Interviewer: The target is a DUF1918 domain-containing protein from Nocardia.

Its sequence is: MHAKPGDWLVIEGHTVGCAVRRGLIEEVHSADGSPPYLVHWTDDGHRALTFPGPDAYVLTGSELRAQEEVAAARFSSMQHQPSHPV

The starting binder is: SRRLLRRILRVNREMLKTVFPEHDVEFHSRVNDEVFYNMYRYSLGLREKVLTRPISEEKRRRFFRLTREFMGLYAIYRRLRQ

Here is the predicted structure of the unmutated complex.
């Protein structure tokens, strides 16, 4: 895993109802972009030196925006196309 | 084992708090070989920083003692994963 300051750390929830967690990577303490990262979490404003696990991934700001645009489009399509389950 | 994992994480947290007392330290809920490798590699880099930072001799000694403990625990972990 490699990141730069300004990238985003994204953690997907493990259970139904758990929100996706997003944090801004403020500092990278290695020369090659490897963990740990100083992360500023958007959900609680907490700052922590974080060692990401296997369910975390890094996005650029533009990649995060694109991911959110795809999610928004998929949600709208599901709401406009209700279908009978089987 | 879970006891070994808890000891490794505790020792690493104490090492980081010795150098960066102002930062919280977070580990992900799932810790795999890549996470431990990143912890190991970062801890090696901290030894150079500890030699160049203005920290007390007591804190320096504590850091190197914790580093030896961490490296020993990490070696046991790797052996169990083989």
């Amino acid at each position: 895993m490699h990141a730069k300051p300004g990238d985003w750390l994204v953690i997907e929830g493990h259970t139904v109802g758990c929100a996706v967690r997003r944090g801004l990577i403020e500092e990278v303490h290695s020369a090659d972009g490897s963990p740990p990262y100083l992360v500023h979490w958007t959900d609680d404003g907490h700052r922590a030196l974080t060692f990401p696990g296997p369910d975390a991934y890094v996005l650029t700001g533009s990649e995060l925006r694109a991911q959110e645009e795809v999610a928004a489009a998929r949600f709208s399509s599901m709401q406009h196309q209700p279908s009978h389950p089987v | 084992s879970r006891r070994l994992l808890r000891r490794i994480l505790r020792v690493n947290r104490e090492m980081l708090k010795t150098v960066f007392p102002e930062h919280d330290v977070e580990f992900h809920s799932r810790v795999n070989d890549e996470v431990f490798y990143n912890m190991y590699r970062y801890s090696l880099g901290l030894r150079e920083k500890v030699l160049t930072r203005p920290i007390s001799e007591e804190k320096r000694r504590r850091f190197f003692r914790l580093t030896r403990e961490f490296m020993g625990l990490y070696a046991i972990y790797r052996r169990l994963r083989q």

Designer: Every structure and binding outcome here is a computer prediction, not a measurement.

Interviewer: The first variant changes Asp24 to Phe in a binder loop. What happens?

Designer: The modelled interaction stays about the same. A small acid becomes a large aromatic ring, but the binder has no reliable placement on the target with either, so contacts cannot explain the result. The start remains the best design so far.

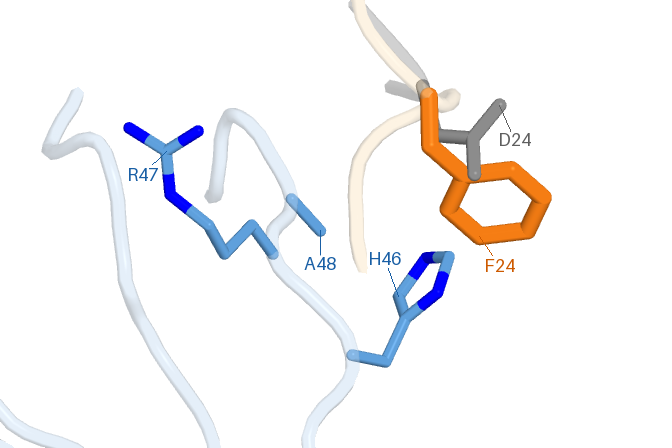
Binder Asp24 to Phe, with the old side chain gray, the new one orange, and target His46, Arg47 and Ala48 blue. Each close-up shows one of several predicted models, with close polar atoms joined by dashes; the text follows the consensus of the predictions, so the two can differ.

Interviewer: What about Asn38 to Leu, in the binder's second helix?

Designer: Expected affinity hardly moves. Replacing the polar amide with a hydrocarbon of similar size leaves the binding position uncertain, and the mutation is not kept.

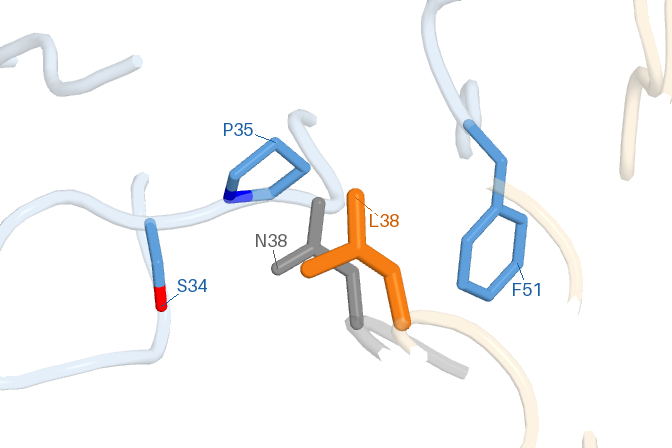
Binder Asn38 to Leu, with target Ser34, Pro35 and Phe51.

Interviewer: And two binder loop mutations together, Asp24 to Leu and Asn32 to Phe?

Designer: The pair is computed to be unfavorable and is dropped. Both replace polar side chains with hydrophobic ones, which generally pays only if they become buried. Neither design docks convincingly, so the cause is unclear, and neither mutation can be blamed alone.

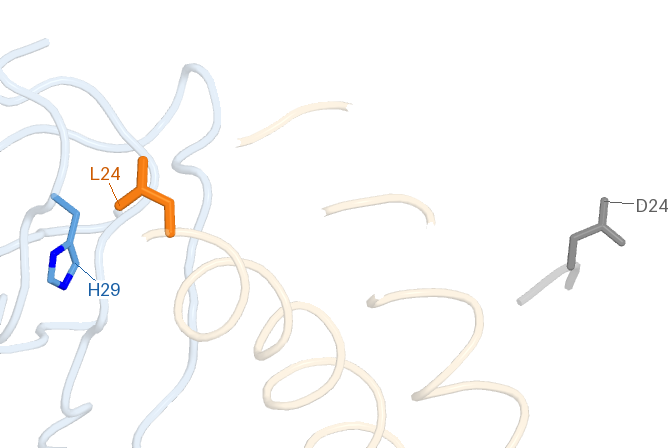
Binder Asp24 to Leu, with target His29 and the old binder superimposed on the new pose.

Interviewer: What does Tyr42 to Phe do in the binder's second helix?

Designer: It is expected to enhance affinity. The binder now takes up a defined position, with Phe42 against target His29 and Pro36. Only a hydroxyl is removed, which suggests that this patch suits a plain aromatic ring better than one with a polar tip. This becomes the best design so far.

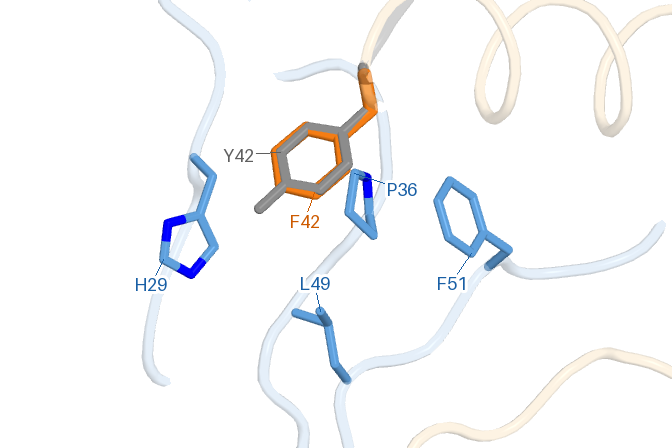
Binder Tyr42 to Phe, with target His29, Pro36, Leu49 and Phe51.

Interviewer: On that design, how does Phe20 to Leu fare in the binder's loop?

Designer: Predicted binding is essentially unchanged, so Phe20 stays. Its ring rests against target His29 and Leu49, whereas leucine only grazes Leu49. Elsewhere, binder Val25 reaches target Phe51, binder Phe42 reaches target Leu49, and binder His28 hydrogen-bonds to the backbone of target Gly53. These additions may offset the smaller side chain.

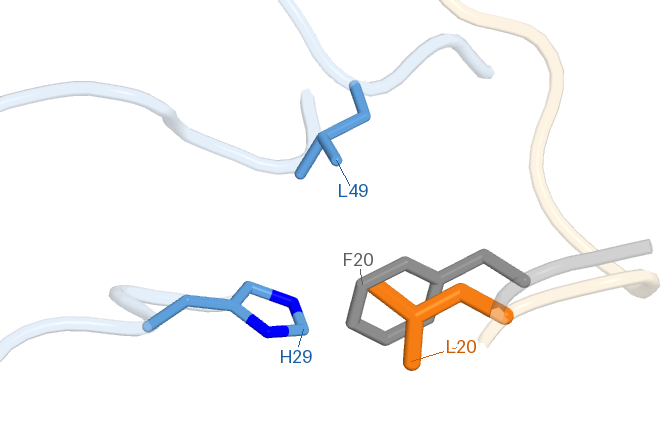
Binder Phe20 to Leu, with target His29 and Leu49.

Interviewer: What about Gly45 to Ile, in the binder's second helix?

Designer: The modelled interaction gets much stronger. Glycine has no side chain and makes no lasting contact, while isoleucine reaches Ser30 in a target loop. It probably fills empty space, and replacing flexible glycine may also steady the helix. Ile45 joins Phe42 in the best design so far.

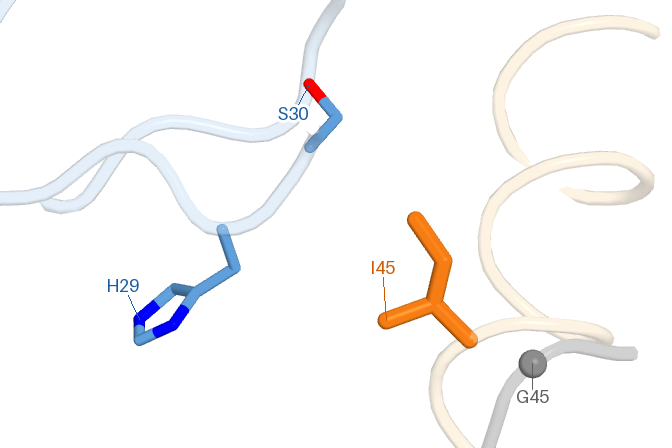
Binder Gly45 to Ile, with target His29 and Ser30.

Interviewer: Suppose that helix takes both Arg41 to Tyr and Ile45 to Gln?

Designer: Together they are computed to be roughly neutral. Binder Arg41 forms a salt bridge with target Asp32 and a hydrogen bond to target Ser34; tyrosine instead lies against Asp32 and hydrogen-bonds to it. Binder Gln45 still meets target Ser30 and adds a hydrogen bond to the backbone of target Ala31. With further contacts appearing elsewhere, gains and losses may cancel. Arg41 and Ile45 stay.

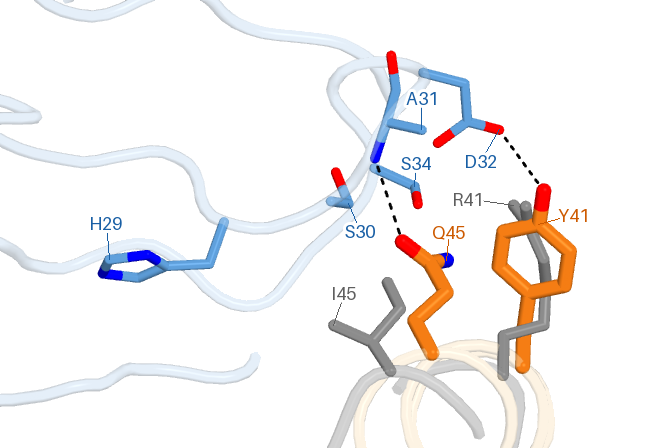
Binder Arg41 to Tyr and Ile45 to Gln, with target Ser30, Ala31, Asp32 and Ser34.

Interviewer: How does His23 to Leu turn out in the binder's loop?

Designer: This variant is expected to be a weaker binder. Histidine spans Leu38 and Leu49 on the target's strands, but leucine reaches only Leu38. Binder Phe20 also loses target Leu49, and binder Asn38 loses target Phe51. Even beside two leucines, shape seems to matter more than added hydrophobicity, and His23 is retained.

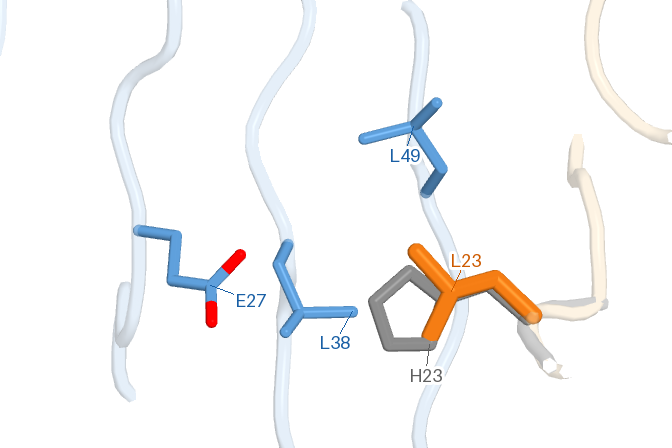
Binder His23 to Leu, with target Glu27, Leu38 and Leu49.

Interviewer: And binder His23 to Trp, combined with Arg41 to Asn?

Designer: That is expected to reduce affinity sharply, and neither is kept. Tryptophan holds on to target Leu38 and Leu49 and adds His29, yet binder Phe20 and Asn38 lose the same contacts as in the previous variant. The short, neutral Asn41 gives up the salt bridge to target Asp32 and only brushes Ser34. Lost charge pairing, a bulky ring displacing its neighbors, or both could be responsible.

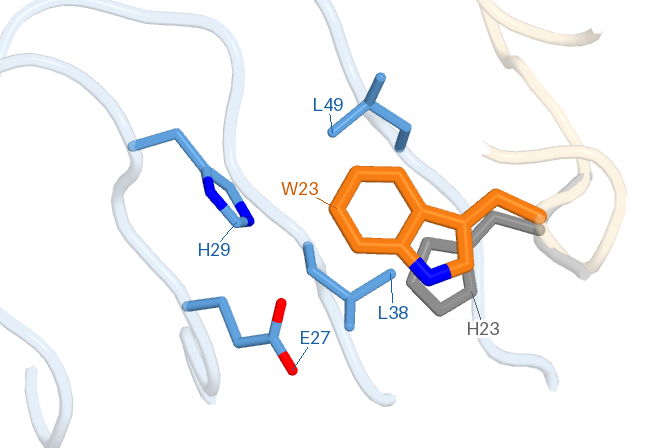
Binder His23 to Trp, with target Glu27, His29, Leu38 and Leu49.

Interviewer: In the binder's first helix, what comes of Asn12 to Leu?

Designer: There is no appreciable change in predicted affinity. Leucine sits against target Phe51, which asparagine only skims, and binder Val35 picks up target Gly53. However, binder Asn38 loses its contact with Phe51, so the packing may simply be redistributed. Asn12 stays.

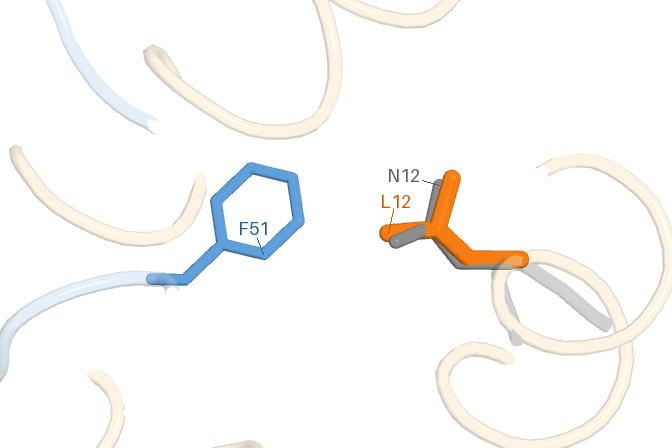
Binder Asn12 to Leu, with target Phe51.

Interviewer: What happens with binder Phe42 to Tyr, now that Ile45 is present?

Designer: The modelled interaction gets weaker. Both rings contact target His29, Pro36 and Phe51, and tyrosine even adds a hydrogen bond to His29. A plausible reading is that this bond does not repay the cost of stripping water from the hydroxyl. That agrees with the earlier comparison at this position, and Phe42 is kept.

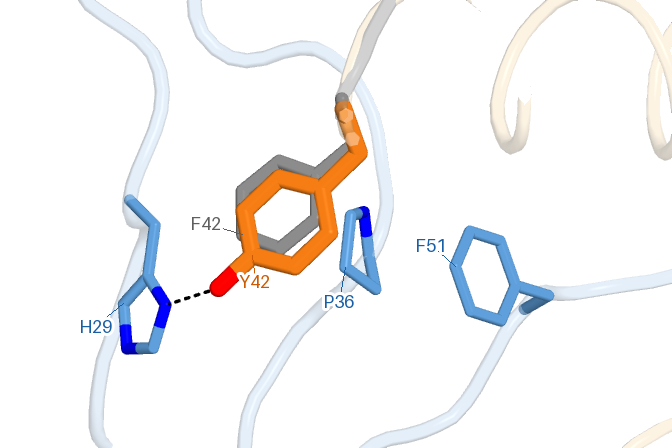
Binder Phe42 to Tyr, with target His29, Pro36 and Phe51.

Interviewer: How does binder Asn38 to Leu behave on the best design so far?

Designer: Here it is computed to be unfavorable, so Asn38 remains. Either side chain lies against target Pro35 and Phe51, and the contacts do not explain the difference. The same mutation may have been neutral in the starting binder because there was no settled interface to disturb.

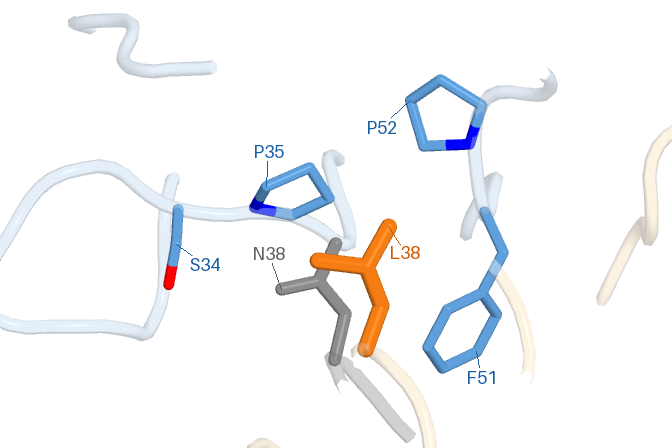
Binder Asn38 to Leu, with target Ser34, Pro35, Phe51 and Pro52.

Interviewer: What about Phe20 to Asp in the binder's loop?

Designer: The result is expected to be a far weaker binder, and it is discarded. Phenylalanine covers target His29 and Leu49, while aspartate finds no stable partner. Binder His28 also leaves target Gly53, and binder Asn38 leaves target Phe51. Since leucine is tolerated here, the need is probably for nonpolar character, with a charge poorly suited to the neighborhood of Leu49.

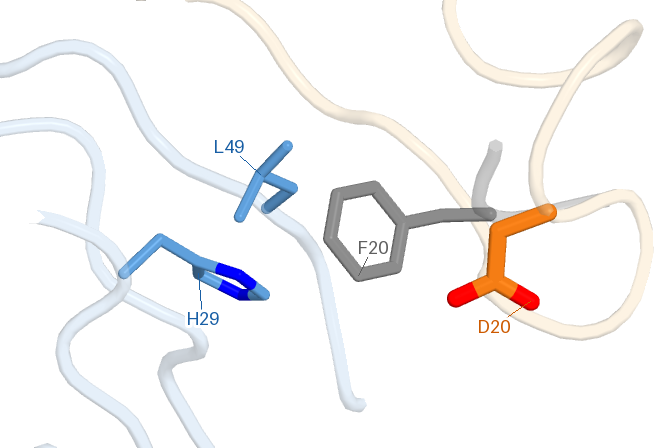
Binder Phe20 to Asp, with target His29 and Leu49.

Interviewer: Further along that loop, what do Phe27 to His and His28 to Pro do?

Designer: They are computed to be favorable, and both enter the best design so far. Binder position 27 touches target Phe51 with either ring. Pro28 keeps histidine's contacts with target Pro52 and Gly53, and trades Ile11 for Phe51. Binder Asn12, Leu16 and Glu26 gain packing against target Phe51, Leu49 and Thr50, respectively, though binder Phe42 loses Phe51. Proline may stiffen the loop in a suitable shape, but neither mutation is tested alone.

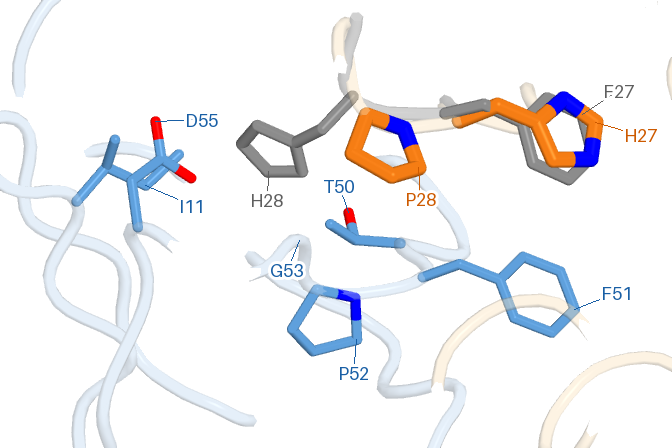
Binder Phe27 to His and His28 to Pro, with target Ile11, Phe51, Pro52 and Gly53.

Interviewer: And Phe36 to Ile in the binder's second helix, with Glu58 to Arg in its third?

Designer: Expected affinity stays level, and neither is adopted. These positions make no persistent contact with the target before or after, which may explain why even a charge reversal matters little. Binder Glu26 does lose its hydrogen bond to target His46 and its packing against Thr50, and binder His27 loses target Phe51, without an evident net cost.

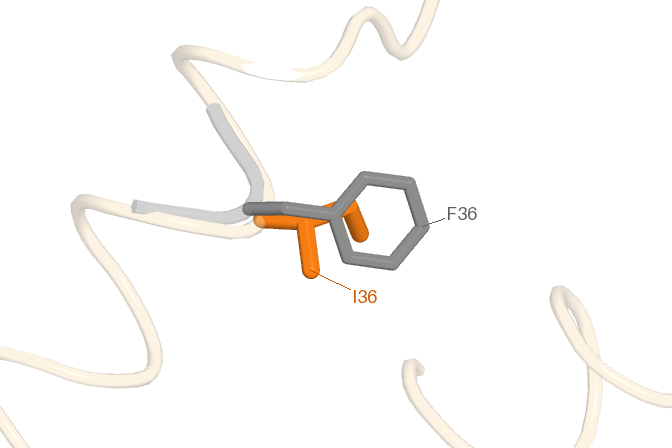
Binder Phe36 to Ile, with no target residue near enough to be drawn.

Interviewer: What does Leu16 to Thr do in the binder's first helix?

Designer: The modelled interaction is about as strong as before, so Leu16 stays. Leucine contacts target Leu49 and Phe51, while the smaller, more polar threonine scarcely reaches Leu49. Binder Val25 and Phe42 now meet Phe51, although Phe42 loses target His29, and binder Glu34 hydrogen-bonds to the backbone of target Met1. These shifts may compensate.

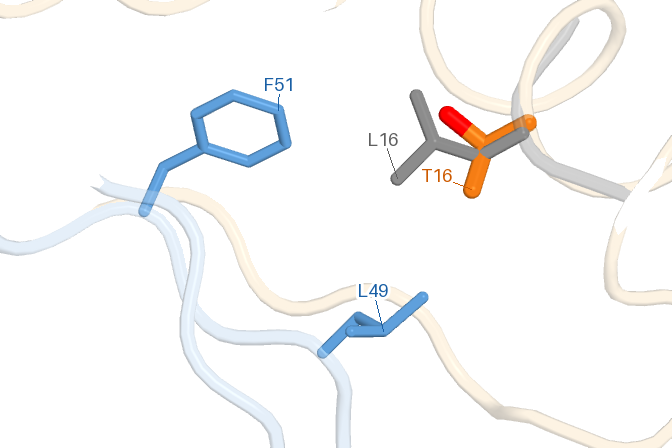
Binder Leu16 to Thr, with target Leu49 and Phe51.

Interviewer: What if binder Leu16 to Thr is paired with Glu58 to Arg?

Designer: That too is computed to be about neutral, and it is not carried forward. Thr16 again makes only glancing contact with target Leu49, while binder Val25 and Phe42 take up target Phe51. Arg58 has no steady partner on the target, consistent with a position outside the interface.

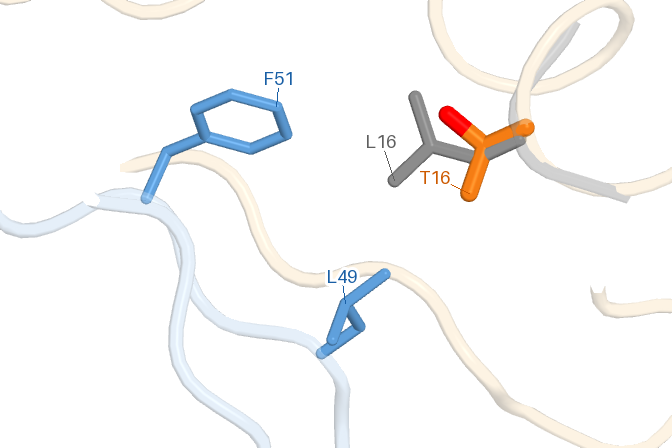
Binder Leu16 to Thr in the paired variant, with target Leu49 and Phe51.

Interviewer: Which design comes out best overall?

Designer: The one carrying Tyr42 to Phe, Gly45 to Ile, Phe27 to His and His28 to Pro. It is expected to be a far stronger binder than the start, and its interface is predicted with confidence.

Its sequence is: SRRLLRRILRVNREMLKTVFPEHDVEHPSRVNDEVFYNMYRFSLILREKVLTRPISEEKRRRFFRLTREFMGLYAIYRRLRQ

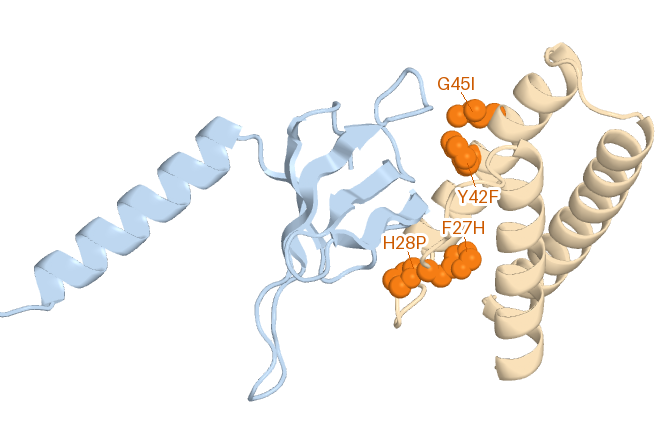
The whole final complex, with the target pale blue, the binder pale orange and side chains that differ from the start as orange spheres.

Interviewer: So what does this target want from a binder?

Designer: The predictions favor close-fitting cover over target Leu49, Phe51 and their surroundings. On the binder, that means a nonpolar residue at 20, either Phe or Leu, and histidine at 23 spanning target Leu38 and Leu49. His27 and Pro28 are favored as a pair along target Phe51, Pro52 and Gly53. The loop is also held by backbone hydrogen bonds, from binder Asp24 to target Leu49 and from binder Glu26 to target Leu49 and Phe51. Glu26's acid group pairs with target Arg21 and hydrogen-bonds to Trp41 and His46, though no variant replaces it.

In the binder's second helix, the predictions favor Asn38 against target Pro35 and Phe51, Phe42 against target His29 and Pro36, and a side chain at 45 that reaches target Ser30. Ile45 does this, alongside Arg41 pairing with target Asp32, and Tyr41 with Gln45 serves about as well. Binder positions 12, 16, 36 and 58 tolerate the substitutions tried.

They argue against aspartate at binder position 20, leucine at 23 or 38, tyrosine at 42, glycine at 45, and Trp23 combined with Asn41. Leu24 with Phe32 is also disfavored, though only seen in an uncertain pose. Overall, the predictions favor a side chain's fit to its own patch over simply adding hydrophobicity or another hydrogen bond.